Interviewer: Which surface of the target, a KTSC domain-containing protein, does this nanobody cover?

The target sequence: MSEPVPAVRSKPGEYFVAAERVEVDLQFWYGDAVYEVISVPRRWGAAWMATVRQIEGLRPGIEFRAMLHVGRKVDG

The starting binder: QLQLVESGGGLVQAGGSLRLSCTASGSTWVMGWFRQGPGKEREFVAYILVRSGFTYYADSVKGRFTISRDNAKNTLYLQMNSLKSEDTAVYYCAAVADTNSDETVWGKGTRVTVSS

Predicted starting complex, target first:
């Protein structure tokens, strides 16, 4: 079982995740919330478009479409 | 069905500027620009998330190109400054509708030629 990776949110729906790749079941956290990738990611430009679900936090079960980037931005 | 219509392409000298437009027929979640140069694969240029206004650029155009959107006109813009010959391409508007569909809709493209 993988632990959720940290993420940075640039704006609502846009996350930079500390992972090597975006894939189904990837979990990431930002603030007090944990999210899970629940659709097969599709590349869209330099990002991955996917549906995510909040699994912990203020509104568990909420699903939304997000743009996910991997790598450097979450380090800094 | 979402449709995209580009305009604004043309011939411009290196160092010059040009602005592209793309009007969408319906609500969009993300809009962006891609381009295909002679003998090359189509490549990403920039996108904007419609609701938040977040923008993201390919490294090759950062600092020279600006993506923006007029929400009232449902129109996406690409301001291209400091143009180089390598910017010569057909530029395509792309979008994903603000619906449950994840399908990318493409415009027919507008040609930009940068001469030296």
């Amino acid at each position: 079982m993988s632990e959720p990776v940290p993420a940075v949110r640039s704006k609502p729906g846009e996350y930079f995740v500390a992972a090597e790749r975006v894939e189904v079941d990837l979990q990431f956290w930002y603030g007090d919330a944990v999210y899970e990738v629940i659709s097969v990611p599709r590349r869209w430009g330099a990002a991955w478009m996917a549906t995510v679900r909040q699994i912990e936090g203020l509104r568990p079960g909420i699903e939304f479409r997000a743009m996910l980037h991997v790598g450097r931005k979450v380090d800094g | 069905q979402l449709q995209l219509v580009e305009s604004g392409g043309g011939l411009v000298q290196a160092g010059g500027s040009l602005r592209l437009s793309c009007t969408a027929s319906g609500s969009t979640w993300v809009m962006g620009w891609f381009r295909q140069g002679p003998g090359k694969e189509r490549e990403f240029v920039a996108y904007i998330l419609v609701r938040s206004g977040f923008t993201y650029y390919a490294d090759s155009v950062k600092g020279r190109f600006t993506i923006s959107r007029d929400n009232a006109k449902n129109t996406l813009y690409l301001q291209m400054n400091s143009l180089k010959s390598e910017d010569t391409a057909v530029y395509y508007c792309a979008a994903v509708a603000d619906t449950n569909s994840d399908e990318t809709v493409w415009g027919k493209g507008t040609r930009v030629t940068v001469s030296s």

Designer: It covers several strands and neighbouring loops, where the target's hydrophobic W44, M49 and M67 lie among charged K11, E14, R42 and R65. Numbering is sequential along each chain, with no antibody scheme. Every structure and effect on binding here is a computed estimate, plausible but unmeasured. Each candidate modifies the best design so far, the template.

Interviewer: Does the binder bind better with A94M/V96F/N100Y?

Designer: No, it is predicted to bind far worse. Binder A94 and V96 rest against target W44, with V96 also reaching M49, while binder N100 only grazes target R65. The candidate has no reliable pose. Larger side chains may crowd W44, but the edits cannot be separated.

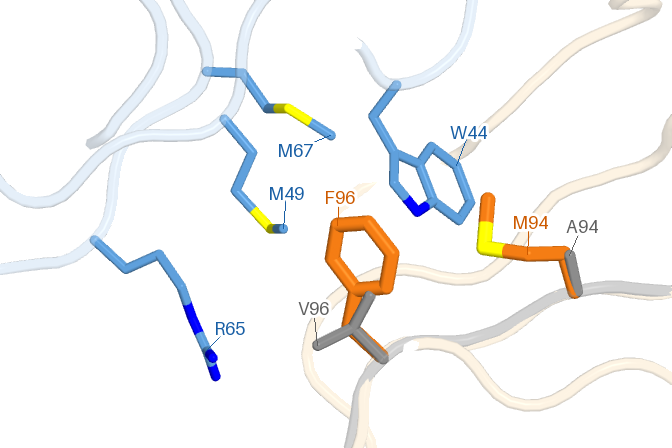
Binder edits V96F and A94M are overlaid on the template's pose near target W44 and M49, with old side chains gray, new ones orange and target residues blue. Dashes in these pictures mark polar contacts in a single prediction; the description keeps to bonds found in a majority of the models.

Interviewer: How does W29E/T99Y/S101V change affinity?

Designer: It probably lowers it greatly, and no dependable complex is predicted. Binder W29 covers target M49, R65, A66 and M67, while binder T99 and S101 form backbone hydrogen bonds with R65. Glutamate plausibly suits that largely nonpolar patch poorly.

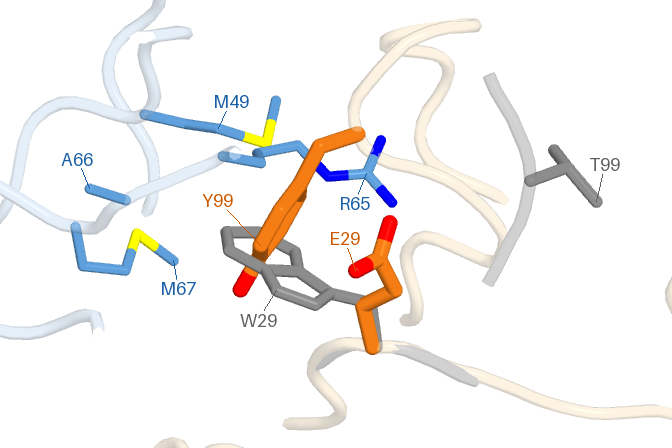
W29E and T99Y are overlaid on the template's pose near target M49, R65 and M67.

Interviewer: Following W29F/L49N/S101L, how does the binder compare with the template?

Designer: It is predicted to bind better and becomes the template. Binder F29 keeps a ring against target M49, R65 and M67. Binder N49 gives up leucine's contact with M67 but hydrogen-bonds to target E14, a natural partner for an amide. Binder L101 lies against R65 and makes a backbone hydrogen bond to target R42. Together, these gains may outweigh lost backbone bonds to target K11 and R65.

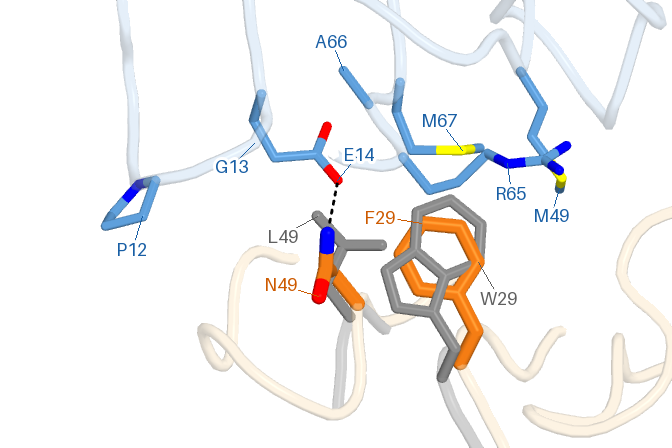
W29F and L49N appear with target E14, M49, R65 and M67.

Interviewer: Does Y56V/A95L lose or gain affinity?

Designer: It loses predicted affinity. Binder Y56 contacts target F16, A46 and H69, whereas valine merely brushes the last two. Binder position 95 hardly meets target W44 either way, so lost packing at 56 is a possible cause.

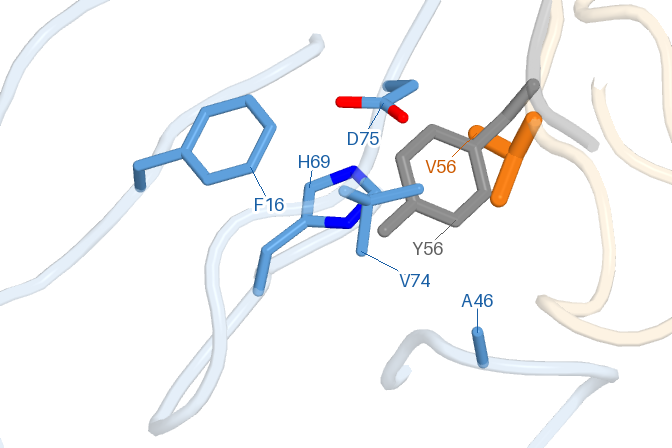
Y56V appears with target F16, A46 and H69.

Interviewer: Is G32S/L101Y/D102E affinity-enhancing, affinity-reducing or neutral?

Designer: Strongly affinity-reducing, in the prediction. Binder G32 and D102 only skim the target, while L101 engages target R42 and R65. With no trustworthy new pose, the contacts cannot identify the cause.

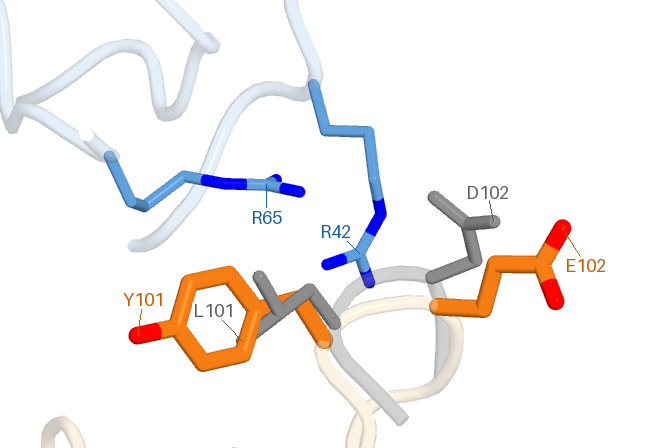
D102E and L101Y are overlaid on the template's pose near target R42 and R65.

Interviewer: Does Y47R/T104I make the binder bind better?

Designer: No, modelled binding is far worse, and the placement is uncertain. Binder Y47 hydrogen-bonds to target E14 and H69 and lies against W44 and M67. Binder T104 hydrogen-bonds to target R42 and W44. Removing the ring and both hydroxyls probably disrupts that network.

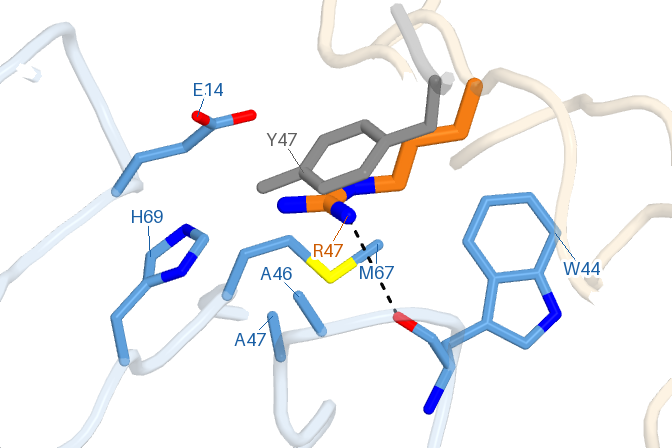
Y47R appears with target E14, W44, M67 and H69.

Interviewer: What does S52Y/F54M do to affinity?

Designer: It is expected to lower it sharply, with no convincing pose. Binder S52 touches target K11, and binder F54 spans target S10, K11, E14 and F16. Flexible methionine may replace a flat ring poorly, or tyrosine may be too large at 52.

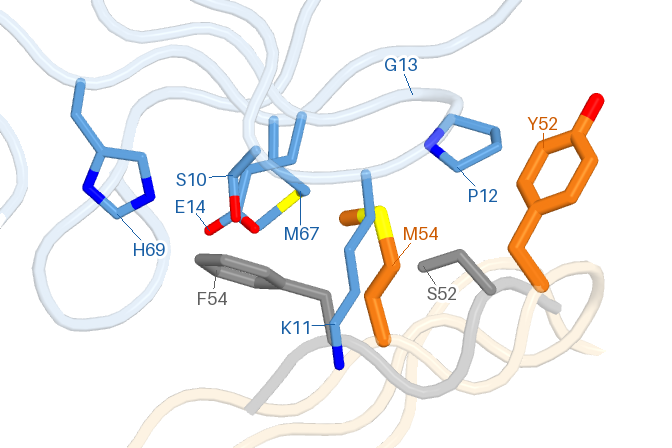
F54M and S52Y appear with target S10, K11 and E14.

Interviewer: How does F29K/L101D compare with the template?

Designer: It is predicted to bind far worse and cannot be placed reliably. Binder F29 and L101 both lean on target R65, and F29 also covers target M49 and M67. Charges at both positions likely sacrifice nonpolar packing, and lysine may repel R65.

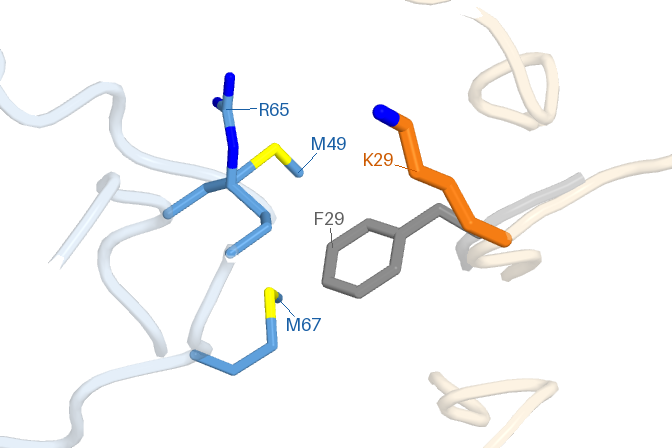
F29K is overlaid on the template's pose near target M49, R65 and M67.

Interviewer: Is affinity gained or lost with N49L/L101D?

Designer: Lost, according to the prediction. Binder L49 regains target M67 but cannot keep asparagine's hydrogen bond to target E14. Binder D101 scarcely reaches target R65, where leucine packs, despite the opposite charges. Either loss could matter.

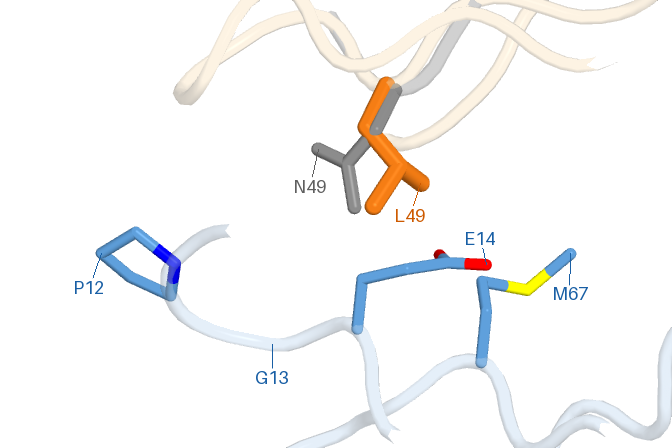
N49L appears with target E14 and M67.

Interviewer: How would you classify V30A/Y47F/S52Y?

Designer: As strongly reducing predicted affinity, with no settled pose. Binder V30 touches target W44, and binder S52 touches target K11. Phenylalanine at binder 47 lacks the hydroxyl for bonding to target E14 and H69. That could be costly, although S52Y also occurs in another poorly faring candidate.

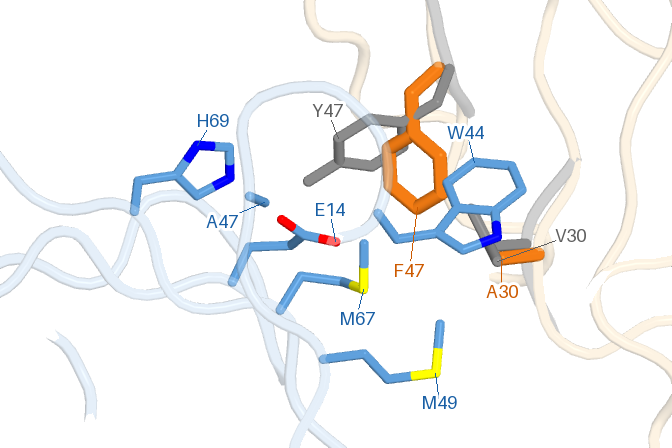
Y47F and V30A are overlaid on the template's pose near target E14, W44 and H69.

Interviewer: Is binding better with Y56H/T104S?

Designer: No, it is computed to be far worse, leaving the new contacts unknown. Binder Y56 meets target F16, A46 and H69, while binder T104 bonds to target R42 and W44. Serine keeps the hydroxyl, so threonine's methyl may matter for packing on W44, or histidine may suit position 56 poorly.

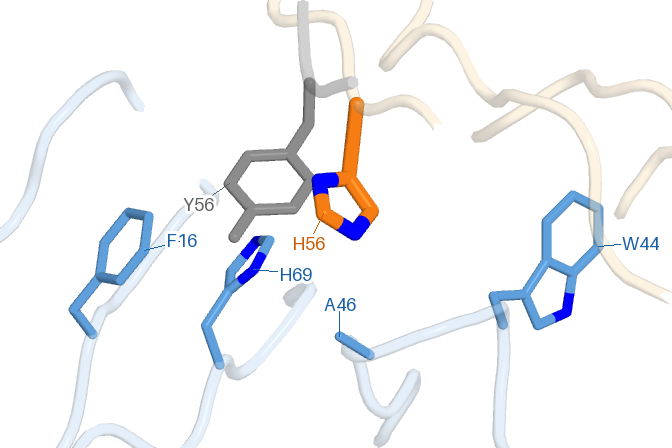
Y56H appears with target F16, A46 and H69.

Interviewer: How does N49L/F54Y affect affinity?

Designer: It probably lowers it greatly, with no reliable complex predicted. Leucine again removes the binder amide that bonds to target E14. Tyrosine adds a hydroxyl where binder F54 fits against target S10, K11, E14 and F16, perhaps without room for it.

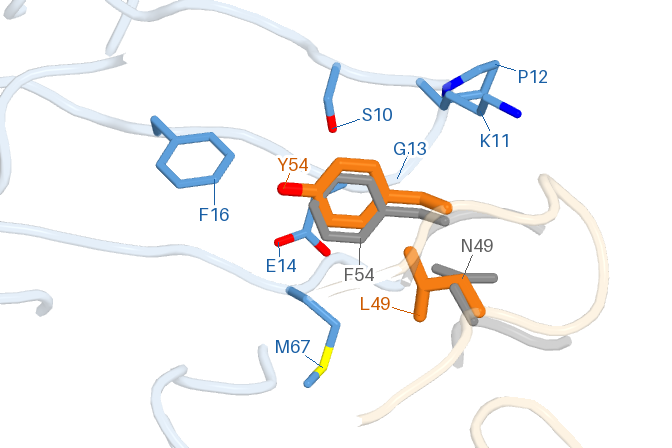
F54Y and N49L appear with target S10, K11, E14 and F16.

Interviewer: After A97P/N100D, how does binding compare with the template's?

Designer: It is predicted to be better, and both edits carry forward. Neither position contacts the target steadily, before or after. Nearby, binder L101 and E103 gain backbone hydrogen bonds to target R65 and R42, respectively. The edits may favor a suitable loop shape, since proline restricts the backbone.

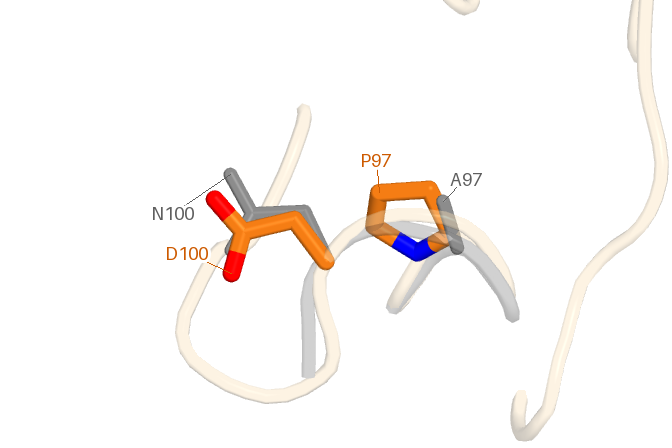
A97P and N100D appear with no target residue close enough to draw.

Interviewer: Does G32A/Y56F/A94E gain or lose affinity?

Designer: It loses a great deal of predicted affinity. Binder A32 packs against target W44, which glycine only grazes, and binder E94 adds a salt bridge to target R42. However, binder F56 loses target F16, and binder E103 and T104 lose hydrogen bonds to R42 and W44, respectively. A charge beside W44 may cost more than the salt bridge returns.

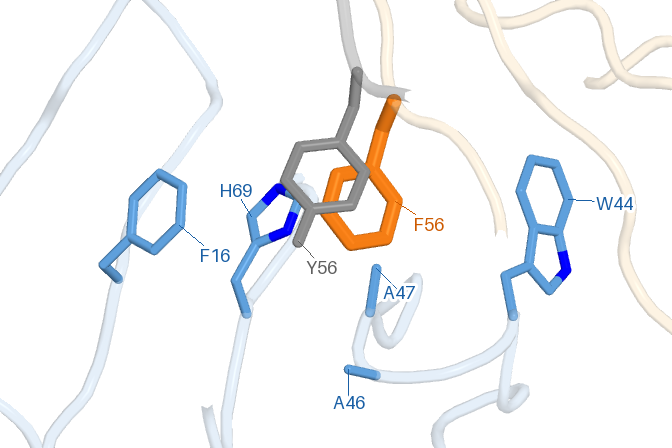
Y56F appears with target F16, A46 and H69.

Interviewer: Would you call Y47W/A94L enhancing, reducing or neutral?

Designer: Strongly reducing for modelled affinity, without a credible pose. Binder Y47 and A94 both already touch target W44, so enlarging them may cause crowding. Tryptophan also lacks tyrosine's hydroxyl for target E14 and H69.

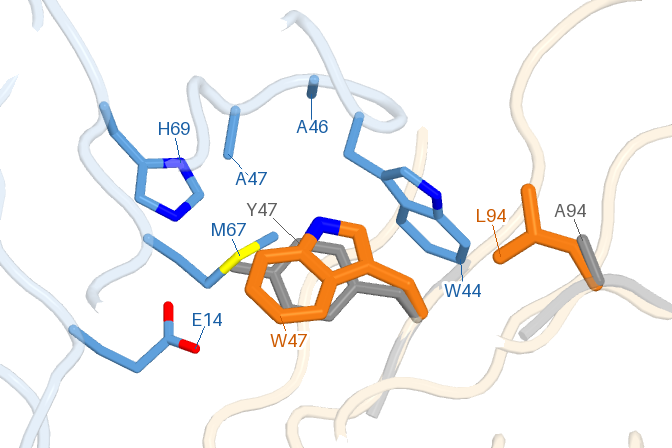
Y47W and A94L are overlaid on the template's pose near target E14, W44 and H69.

Interviewer: Does the binder bind better with Y56I/D98E?

Designer: Yes, it is predicted to bind better and becomes the template. Binder I56 keeps only target A46 among tyrosine's partners, and position 98 has no steady contact either way. Elsewhere, binder Y47, S52 and F54 gain packing against target A47, P12 and H69, respectively. Those neighbours may settle more closely, but the contacts do not fully explain the contrast with Y56V/A95L.

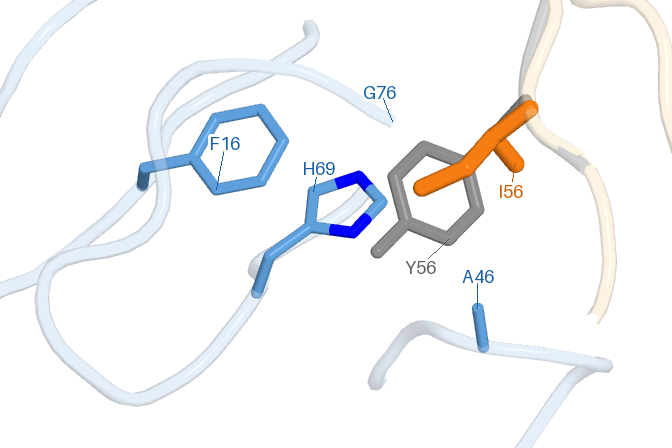
Y56I appears with target F16, A46 and H69.

Interviewer: Which design is best overall?

Designer: The one carrying W29F/L49N/Y56I/A97P/D98E/N100D/S101L. It is predicted to bind far better than the start, with a confidently modelled interface.

Its sequence: QLQLVESGGGLVQAGGSLRLSCTASGSTFVMGWFRQGPGKEREFVAYINVRSGFTIYADSVKGRFTISRDNAKNTLYLQMNSLKSEDTAVYYCAAVPETDLDETVWGKGTRVTVSS

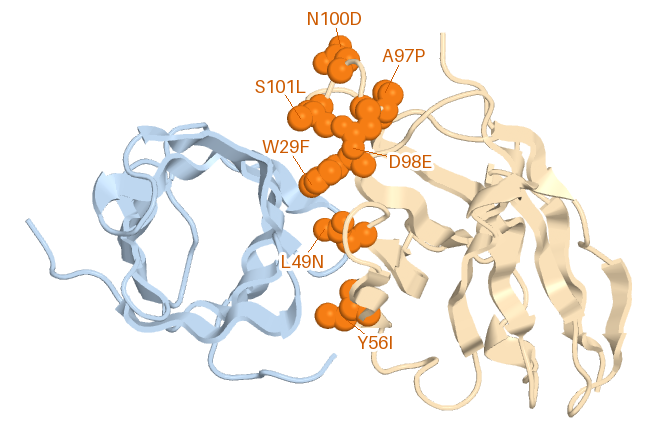
The whole final complex shows the target in pale blue and the binder in pale orange, with side chains that differ from the start as orange spheres.

Interviewer: What does this target want from a binder?

Designer: The predictions favor compact binder residues around target W44, namely V30, A94, V96 and T104, with binder F34 and F44 covering the stretch from target W44 to A46. They favor phenylalanine at binder 29 over the target's two methionines, and at binder 54 beside target K11 and F16.

The favored polar contacts are binder Y47 to target E14 and H69, binder N49 to E14, and binder T104 to target R42 and W44. Target R42 and R65 also take backbone hydrogen bonds from the binder's loop, with binder L101 packing against R65 and D102 pairing with its charge. Binder 56 need not be aromatic, since isoleucine serves alongside D98E.

The predictions disfavor bulk or charge at binder 94, charge at 29 or 101, tyrosine at 52, and replacing Y47, F54 or T104. Because every candidate combines edits, each of these preferences remains an inference.